Substitutions in an antibody Fv modelled against a Geodermatophilaceae monooxygenase

Target, antibiotic biosynthesis monooxygenase from Geodermatophilaceae: PTATPTATPTATPTATPTAAAEPVTVTAARVVRPERRGAFERWAEEILAVAAAFPGNLGATLLHPGEGSSEYHLVYRFADEASLAAWEASPQRRSALEQLRGMVDEERFVRVAGLDSFSPVRRSRARAGG

Starting Fv, with each chain numbered sequentially: VH: DVQLQESGPSLVKPSQTLSLTCSVTGDLVSLGEWSWIRKFPGNRLEYMGYVRADDEIYYNPSLKSRISITRDTSKNQYYLDLNSVTTEDTATYYCANNNLRYWGQGTLVTVSA VL: DIVLTQSPATLSVTPGNSVSLSCRASQSVDMVLHWYQQKSHESPRLLIKYAFLRDSGIPSRFRGRGRGTRFRLSINSVETEDFGMYFCQQSAEKPRTFGGGTKLEIK

Backbone model:
């Protein structure tokens, strides 16, 4: 008989999970000179695309100013502090930031620990009001 | 859109100073980074240097004792001066902005006795 | 200085065929490598930033890839307007440097 012993497939060990990763979100608020808004938005689209290709990136977006504001917000998220630190030290980020000089009047950066899951965009329900 | 235009002499004698002007429309020379690049016969390109906001300046070390890049924000122009030229400086000179996205049309400068 | 070596120096192709151009850096530039096209009697035109990102208005037949020291620019189904010089350029370290170029010509 040619019965092959059936070994229950031993699950190949997946890589041991590292200590629980805690995603890190950074918000970067920038007040952009009016004459540089187009250039800034183009810059932002480029750096967000570059960041999205960087290991550990979990998402990145640009929030445009509301009416009456000149303040843009870049929001980007990395899988852990290590991947964020690698991005922040990267030559591509440095090169991109050199292009930003002269476009903004002020910057503020905030790091936050963890991030809840994203929610789908919800459509507003009309309300009888008012 | 941003437009850049080089102007200056097309012929310069050895040992003289090569002086070029870049005239800019659609953007402000007082903001951002403004570069000079040259292309030698045989298609070799060389990044020469820049001037940025707050008058930060960079010169390629290969040229540092001979090159000067300045600007005049009232005319929205910036300039290249290259001292003590030789025939090896014969090239097409370009001005460029925005990390080399916008280029002038280029101007050929011949250095000849 | 970081030396960028482009090969081949000349590449002959029949329109409709695809090609790949090479750029090698003497040391890592990570992804801070850009590609330019220069047609006869024109100034350089930016094609690709950061190894892979096409500039606005660049046709999708142009694709870049690479990281570190080895980079390629692919042109899928070459069109007659694509003939000309192609240069890579790095901005990872100063001085910023260009490759020696590849001439793309009709076969």

All structures and binding outcomes here are computed predictions, not experimental measurements.

Step 1. Tyrosine replaces VH Arg101 (CDR-H3), which pairs with target Glu46 near Arg42. Valine replaces VL Tyr50 (CDR-L2), which packs against target Val50 and Gln92 and hydrogen-bonds to Gln99. The pair is a large loss for predicted binding. No reliable pose emerges, possibly because valine cannot span the helical surface the ring covers.

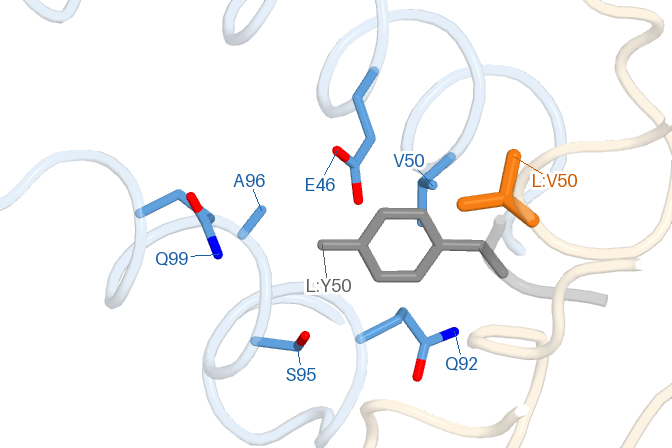
Valine in place of VL Tyr50 near target Val50, Gln92 and Gln99, with the old side chain gray, the new orange and target residues blue. In every panel, a dashed line is a polar contact in that particular model; the discussion ignores those that don't recur across predictions.

Step 2. Aspartate replaces VH Tyr102 (CDR-H3), which grazes target Arg42, and tyrosine replaces framework VL Lys49, which forms a salt bridge with target Glu46. The computed verdict is strongly unfavorable. The model finds no dependable placement; exchanging a positive charge for a negative one around Glu46 may be responsible.

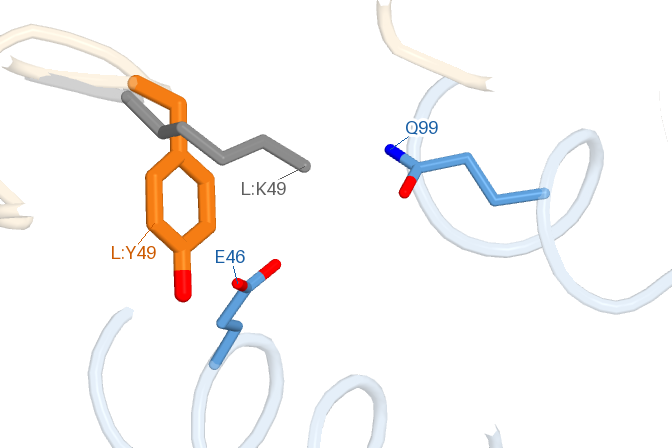
Tyrosine in place of VL Lys49, overlaid on the parent's pose, with target Glu46 and Gln99.

Step 3. Phenylalanines replace VL Asp30 and Val32 (CDR-L1), which both rest on target Pro91, the valine also meeting Gln92. This variant is predicted to engage the target far less strongly than the parent. Its pose is uncertain, and two rings may crowd this helix.

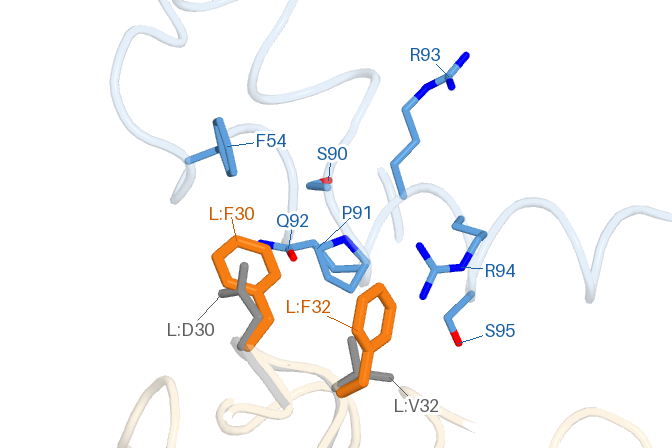
Phenylalanines in place of VL Asp30 and Val32, overlaid on the parent's pose, with target Pro91 and Gln92.

Step 4. Tryptophan replaces VL Tyr50, the ring against target Val50 and Gln92, and lysine replaces VL Arg96 (CDR-L3), which pairs with target Glu98. With both in place, the parent is about matched in predicted binding, and is retained. Tryptophan keeps that packing, adds target Ser95 and Ala96, and hydrogen-bonds to Glu46, while lysine makes no stable contact. The broader ring may offset the lost salt bridge.

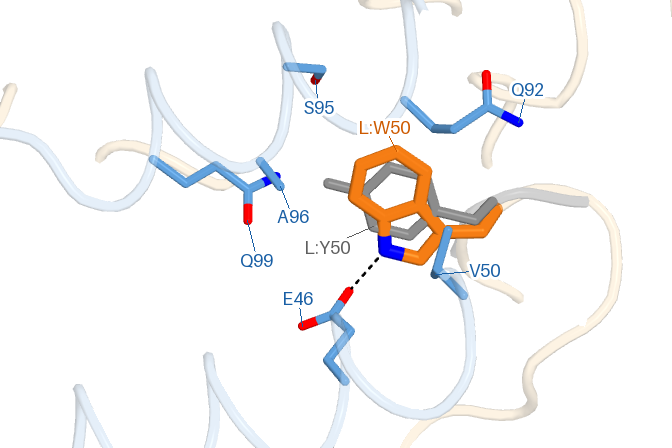
Tryptophan in place of VL Tyr50, with target Glu46, Val50, Gln92, Ser95 and Ala96.

Step 5. Serine replaces VH Glu33 (CDR-H1), which lies near the like-charged target Glu98. Aspartate replaces VH Arg52 (CDR-H2), which pairs with that glutamate but presses against target Arg101. Predicted binding improves, and this becomes the parent. VH Asp52 now pairs with target Arg101, which VH Ser33 just brushes, while VH Glu56 loses its bridge to it. Relief of two repulsions probably contributes.

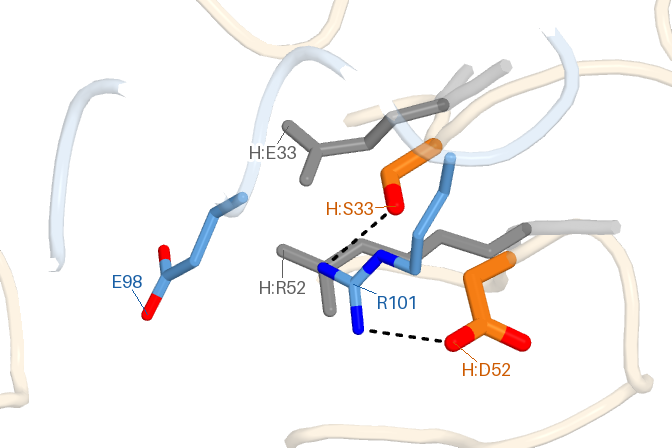
Serine and aspartate in place of VH Glu33 and Arg52, with target Glu98 and Arg101.

Step 6. Alanine replaces VH Ser33, in marginal contact with target Arg101, and glycine replaces VL Tyr50, still against target Val50 and Gln92. Carrying both, the Fv is predicted to bind far worse than the parent. No credible pose remains. Together with the valine and tryptophan variants, this suggests that VL position 50 needs a large ring.

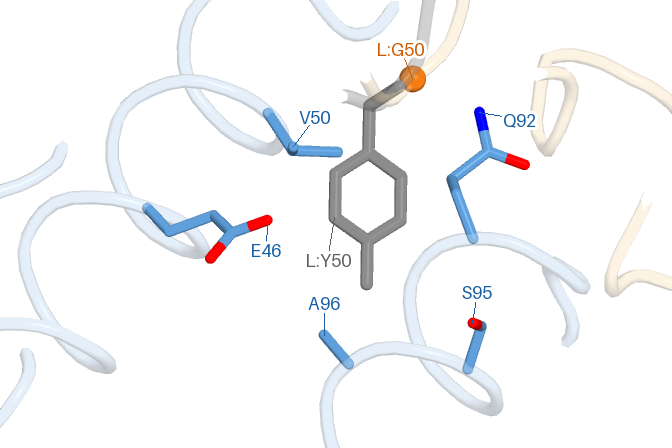
Glycine in place of VL Tyr50, with target Val50 and Gln92.

Step 7. Lysine replaces VH Asn98 (CDR-H3), which hydrogen-bonds to the backbone of target Glu98, and histidine replaces VL Arg96, now only skimming that residue. The pair is a loss for predicted binding. Lysine keeps the backbone bond, histidine makes no lasting contact, and VH Glu56 and Asn99 gain polar contacts with target Arg101 and Gln99, respectively. These contacts do not explain the decline.

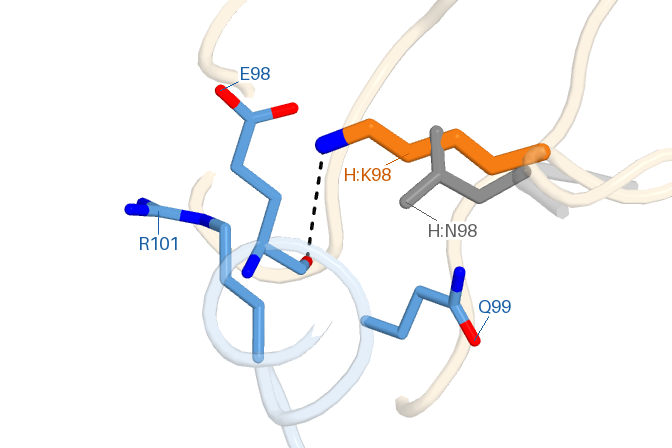
Lysine in place of VH Asn98, with target Glu98, Gln99 and Arg101.

Step 8. Arginine replaces VH Asn98, the backbone partner of target Glu98, and glutamine replaces VL Leu53 (CDR-L2), which packs against target Glu46 and Ala49. The modelled verdict is strongly unfavorable. The complex has no trustworthy pose. A long cation may fit poorly near target Arg101, as the lysine variant also suggests, or glutamine may weaken the nonpolar packing.

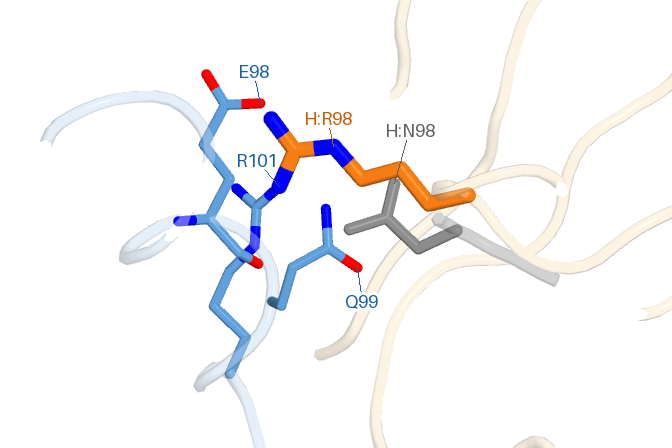
Arginine in place of VH Asn98, overlaid on the parent's pose, with target Glu98, Gln99 and Arg101.

Step 9. Arginine replaces VH Ser30 (CDR-H1), which has no stable contact, and proline replaces VH Asn99 (CDR-H3), which lies against target Gln99. This variant is predicted to engage the target more strongly and becomes the parent. Arginine pairs with target Glu35 and proline keeps the Gln99 contact. VH Leu28 also meets target Glu35, VH Leu31 gains a backbone hydrogen bond with target Arg36, and VL Arg96 again pairs with target Glu98. Closer CDR-H1 contact, a stiffer CDR-H3 or both may account for the gain.

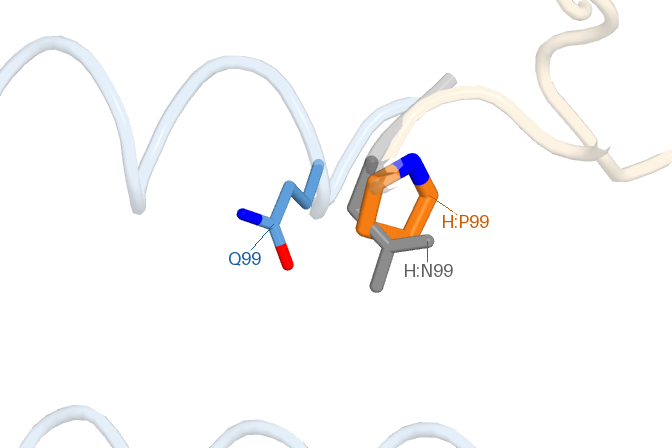
Proline in place of VH Asn99, with target Gln99.

Step 10. Tyrosine replaces VH Leu31 (CDR-H1), which covers target loop residues Arg33, Glu35 and Arg36. Valine replaces VH Ala53 (CDR-H2), which grazes target Arg101 and Gly102. The parent is roughly equalled in predicted binding and stays. Valine packs against target Arg101, but tyrosine gives up the Glu35 contact and backbone bond, and VH Arg30 loses its salt bridge. These changes may cancel.

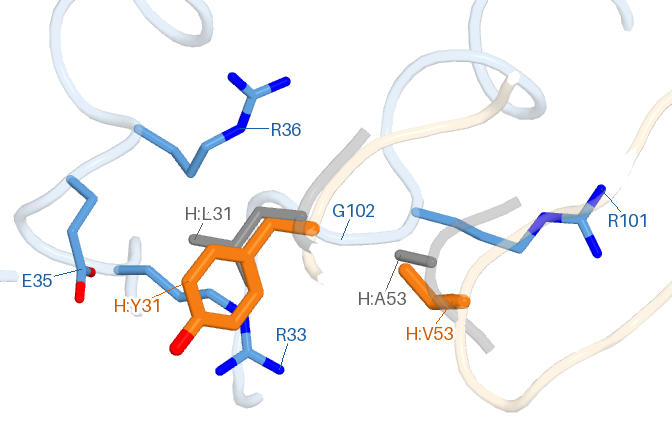
Tyrosine and valine in place of VH Leu31 and Ala53, with target Arg33, Glu35, Arg36 and Arg101.

Step 11. Phenylalanine replaces VL Leu53, which lies on target Glu46 and Ala49, and lysine replaces VL Arg96, the partner of target Glu98. Predicted binding deteriorates. The ring shifts to target Ala49 and Val50, VL Phe52 leaves target Ala53, and VL Met31 reaches target Gln92. Lysine again forms no bridge, perhaps now without packing that compensates.

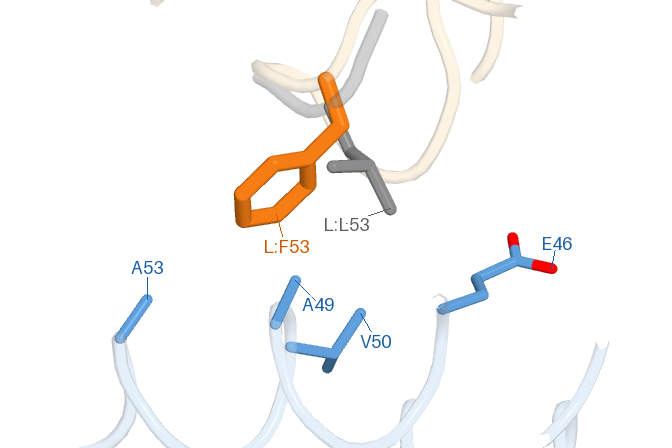
Phenylalanine in place of VL Leu53, with target Glu46, Ala49, Val50 and Ala53.

Step 12. Threonine replaces VL Leu53, against target Glu46 and Ala49, and glutamate replaces VL Asp55 (CDR-L2), already near that acidic residue. Carrying these, the Fv is expected to bind far worse than the parent. Its placement is unresolved. Threonine may leave a packing gap, and the longer acid may increase repulsion.

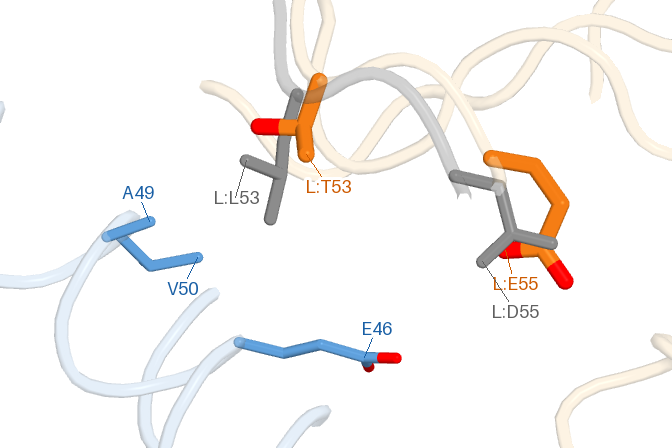
Threonine and glutamate in place of VL Leu53 and Asp55, with target Glu46, Ala49 and Val50.

Step 13. Glutamates replace VH Leu31, which covers target Arg33, Glu35 and Arg36, and VH Gly32, which just reaches Arg36. The pair is a loss for predicted binding. Both acids bridge to target Arg36, and VL Lys94 pairs with target Glu98. However, VH Glu31 sits near target Glu35, which loses its contacts with VH Leu28 and Arg30. Repulsion and lost packing plausibly outweigh the new bridges.

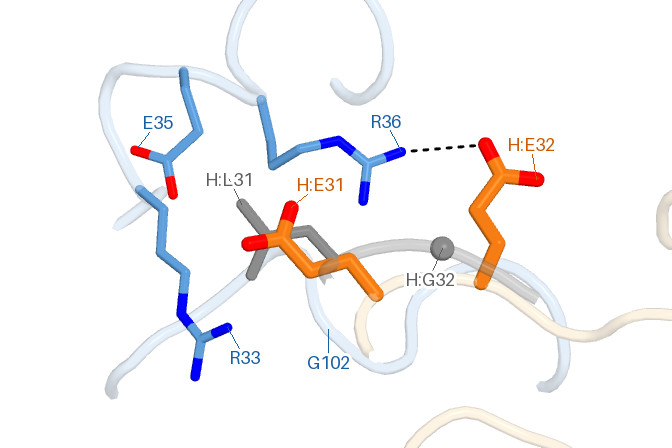
Glutamates in place of VH Leu31 and Gly32, with target Arg33, Glu35 and Arg36.

Step 14. Threonine replaces VH Pro99, which contacts target Gln99, and isoleucine replaces VL Val32, which contacts target Pro91 and Gln92. The computed verdict is strongly unfavorable. No pose is well supported. CDR-H3 may loosen, or VL position 32 may lack room for anything larger, as with phenylalanine.

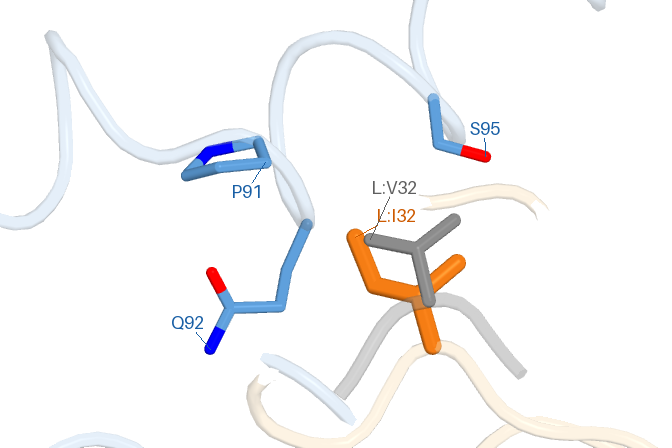
Isoleucine in place of VL Val32, with target Pro91, Gln92 and Ser95.

Step 15. Alanine replaces VH Gly32 and leucine replaces VH Asn98, which in this parent only graze target Arg36 and Glu98, respectively. The variant is predicted to engage the target more strongly and becomes the parent. Leucine packs against target Glu98, while alanine remains peripheral. VH Ala53 now meets target Arg101, and VL Lys94 pairs with target Glu98. An uncharged side chain may fit here better than the long cations did.

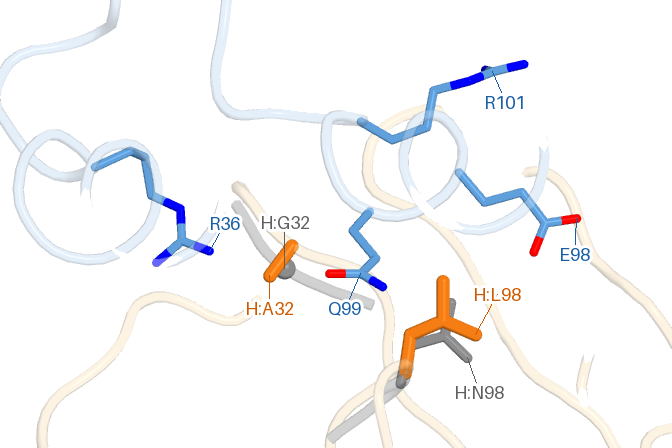
Alanine and leucine in place of VH Gly32 and Asn98, with target Arg36, Glu98, Gln99 and Arg101.

Step 16. Isoleucine replaces VH Leu31, which covers the target's Arg33 to Arg36 loop, and glutamate replaces VH Asp54 (CDR-H2), which pairs with target Arg101. The parent remains the better predicted binder. The loop packing and salt bridge persist, but the backbone bond with target Arg36 and the VH Ala53 contact disappear. Side-chain branching and length apparently matter even when the chemistry is conserved.

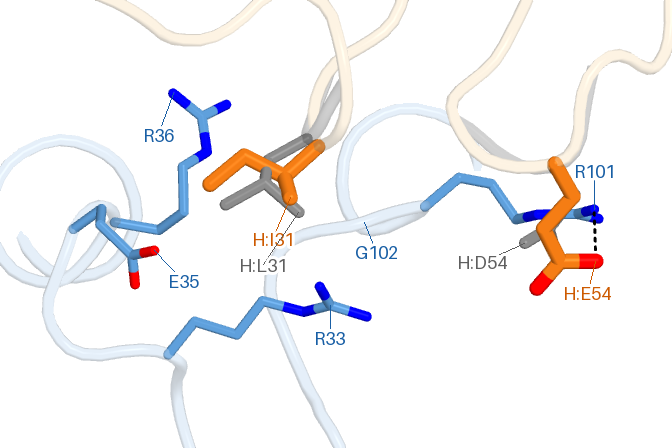
Isoleucine and glutamate in place of VH Leu31 and Asp54, with target Arg33, Glu35, Arg36 and Arg101.

Step 17. Glycine replaces VH Ala32, which brushes target Arg36 and Arg101, and serine replaces VH Arg101, which pairs with target Glu46 near Arg42. Predicted binding holds steady, and the parent is kept. Glycine makes the same light contacts and serine no stable ones, so lost attraction may balance relieved repulsion. The result points to VH Leu98 in step 15 and to loss of VL Tyr50 in step 1 as the likelier causes of those outcomes.

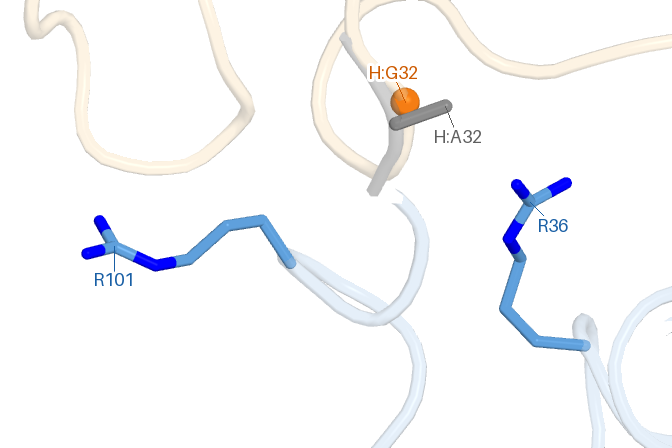
Glycine in place of VH Ala32, with target Arg36 and Arg101.

The best design is that of step 15, with a confidently modelled interface and far better predicted binding than the starting Fv. It carries VH Arg30, Ala32, Ser33, Asp52, Leu98 and Pro99, with VL unchanged.

Final Fv: VH: DVQLQESGPSLVKPSQTLSLTCSVTGDLVRLASWSWIRKFPGNRLEYMGYVDADDEIYYNPSLKSRISITRDTSKNQYYLDLNSVTTEDTATYYCANLPLRYWGQGTLVTVSA VL: DIVLTQSPATLSVTPGNSVSLSCRASQSVDMVLHWYQQKSHESPRLLIKYAFLRDSGIPSRFRGRGRGTRFRLSINSVETEDFGMYFCQQSAEKPRTFGGGTKLEIK

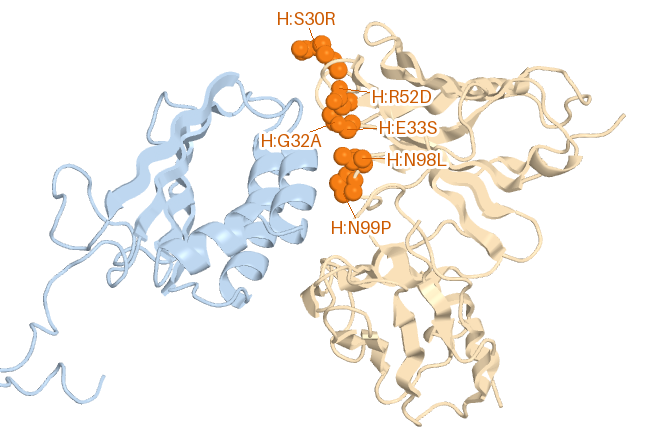
The final complex, with the target pale blue, the Fv pale orange and side chains that differ from the start as orange spheres.

On the target's helices, the predictions favor a large aromatic at VL position 50 against Val50 and Gln92, leucine at VL 53 against Glu46 and Ala49, and compact VL Asp30 and Val32 at Pro91. Target Glu46 is served by VL Lys49. Target Glu98 and Gln99 suit VH Leu98 and Pro99, with VL Lys94 and Arg96 supplying positive charge.

In the target's loops, the predictions favor aspartates at VH 52 and 54 for Arg101, and VH Asp27, Leu28 and Leu31 along Arg33 to Arg36. The VH Arg30 salt bridge is not evident in the final model, and VH Arg101 appears dispensable.

The predictions disfavor small residues at VL 50, added bulk at VL 32, replacement of VL Leu53, long cations at VH 98 and acids beside target Glu35 or Glu98. Because substitutions were made in pairs, each single-position preference remains an inference.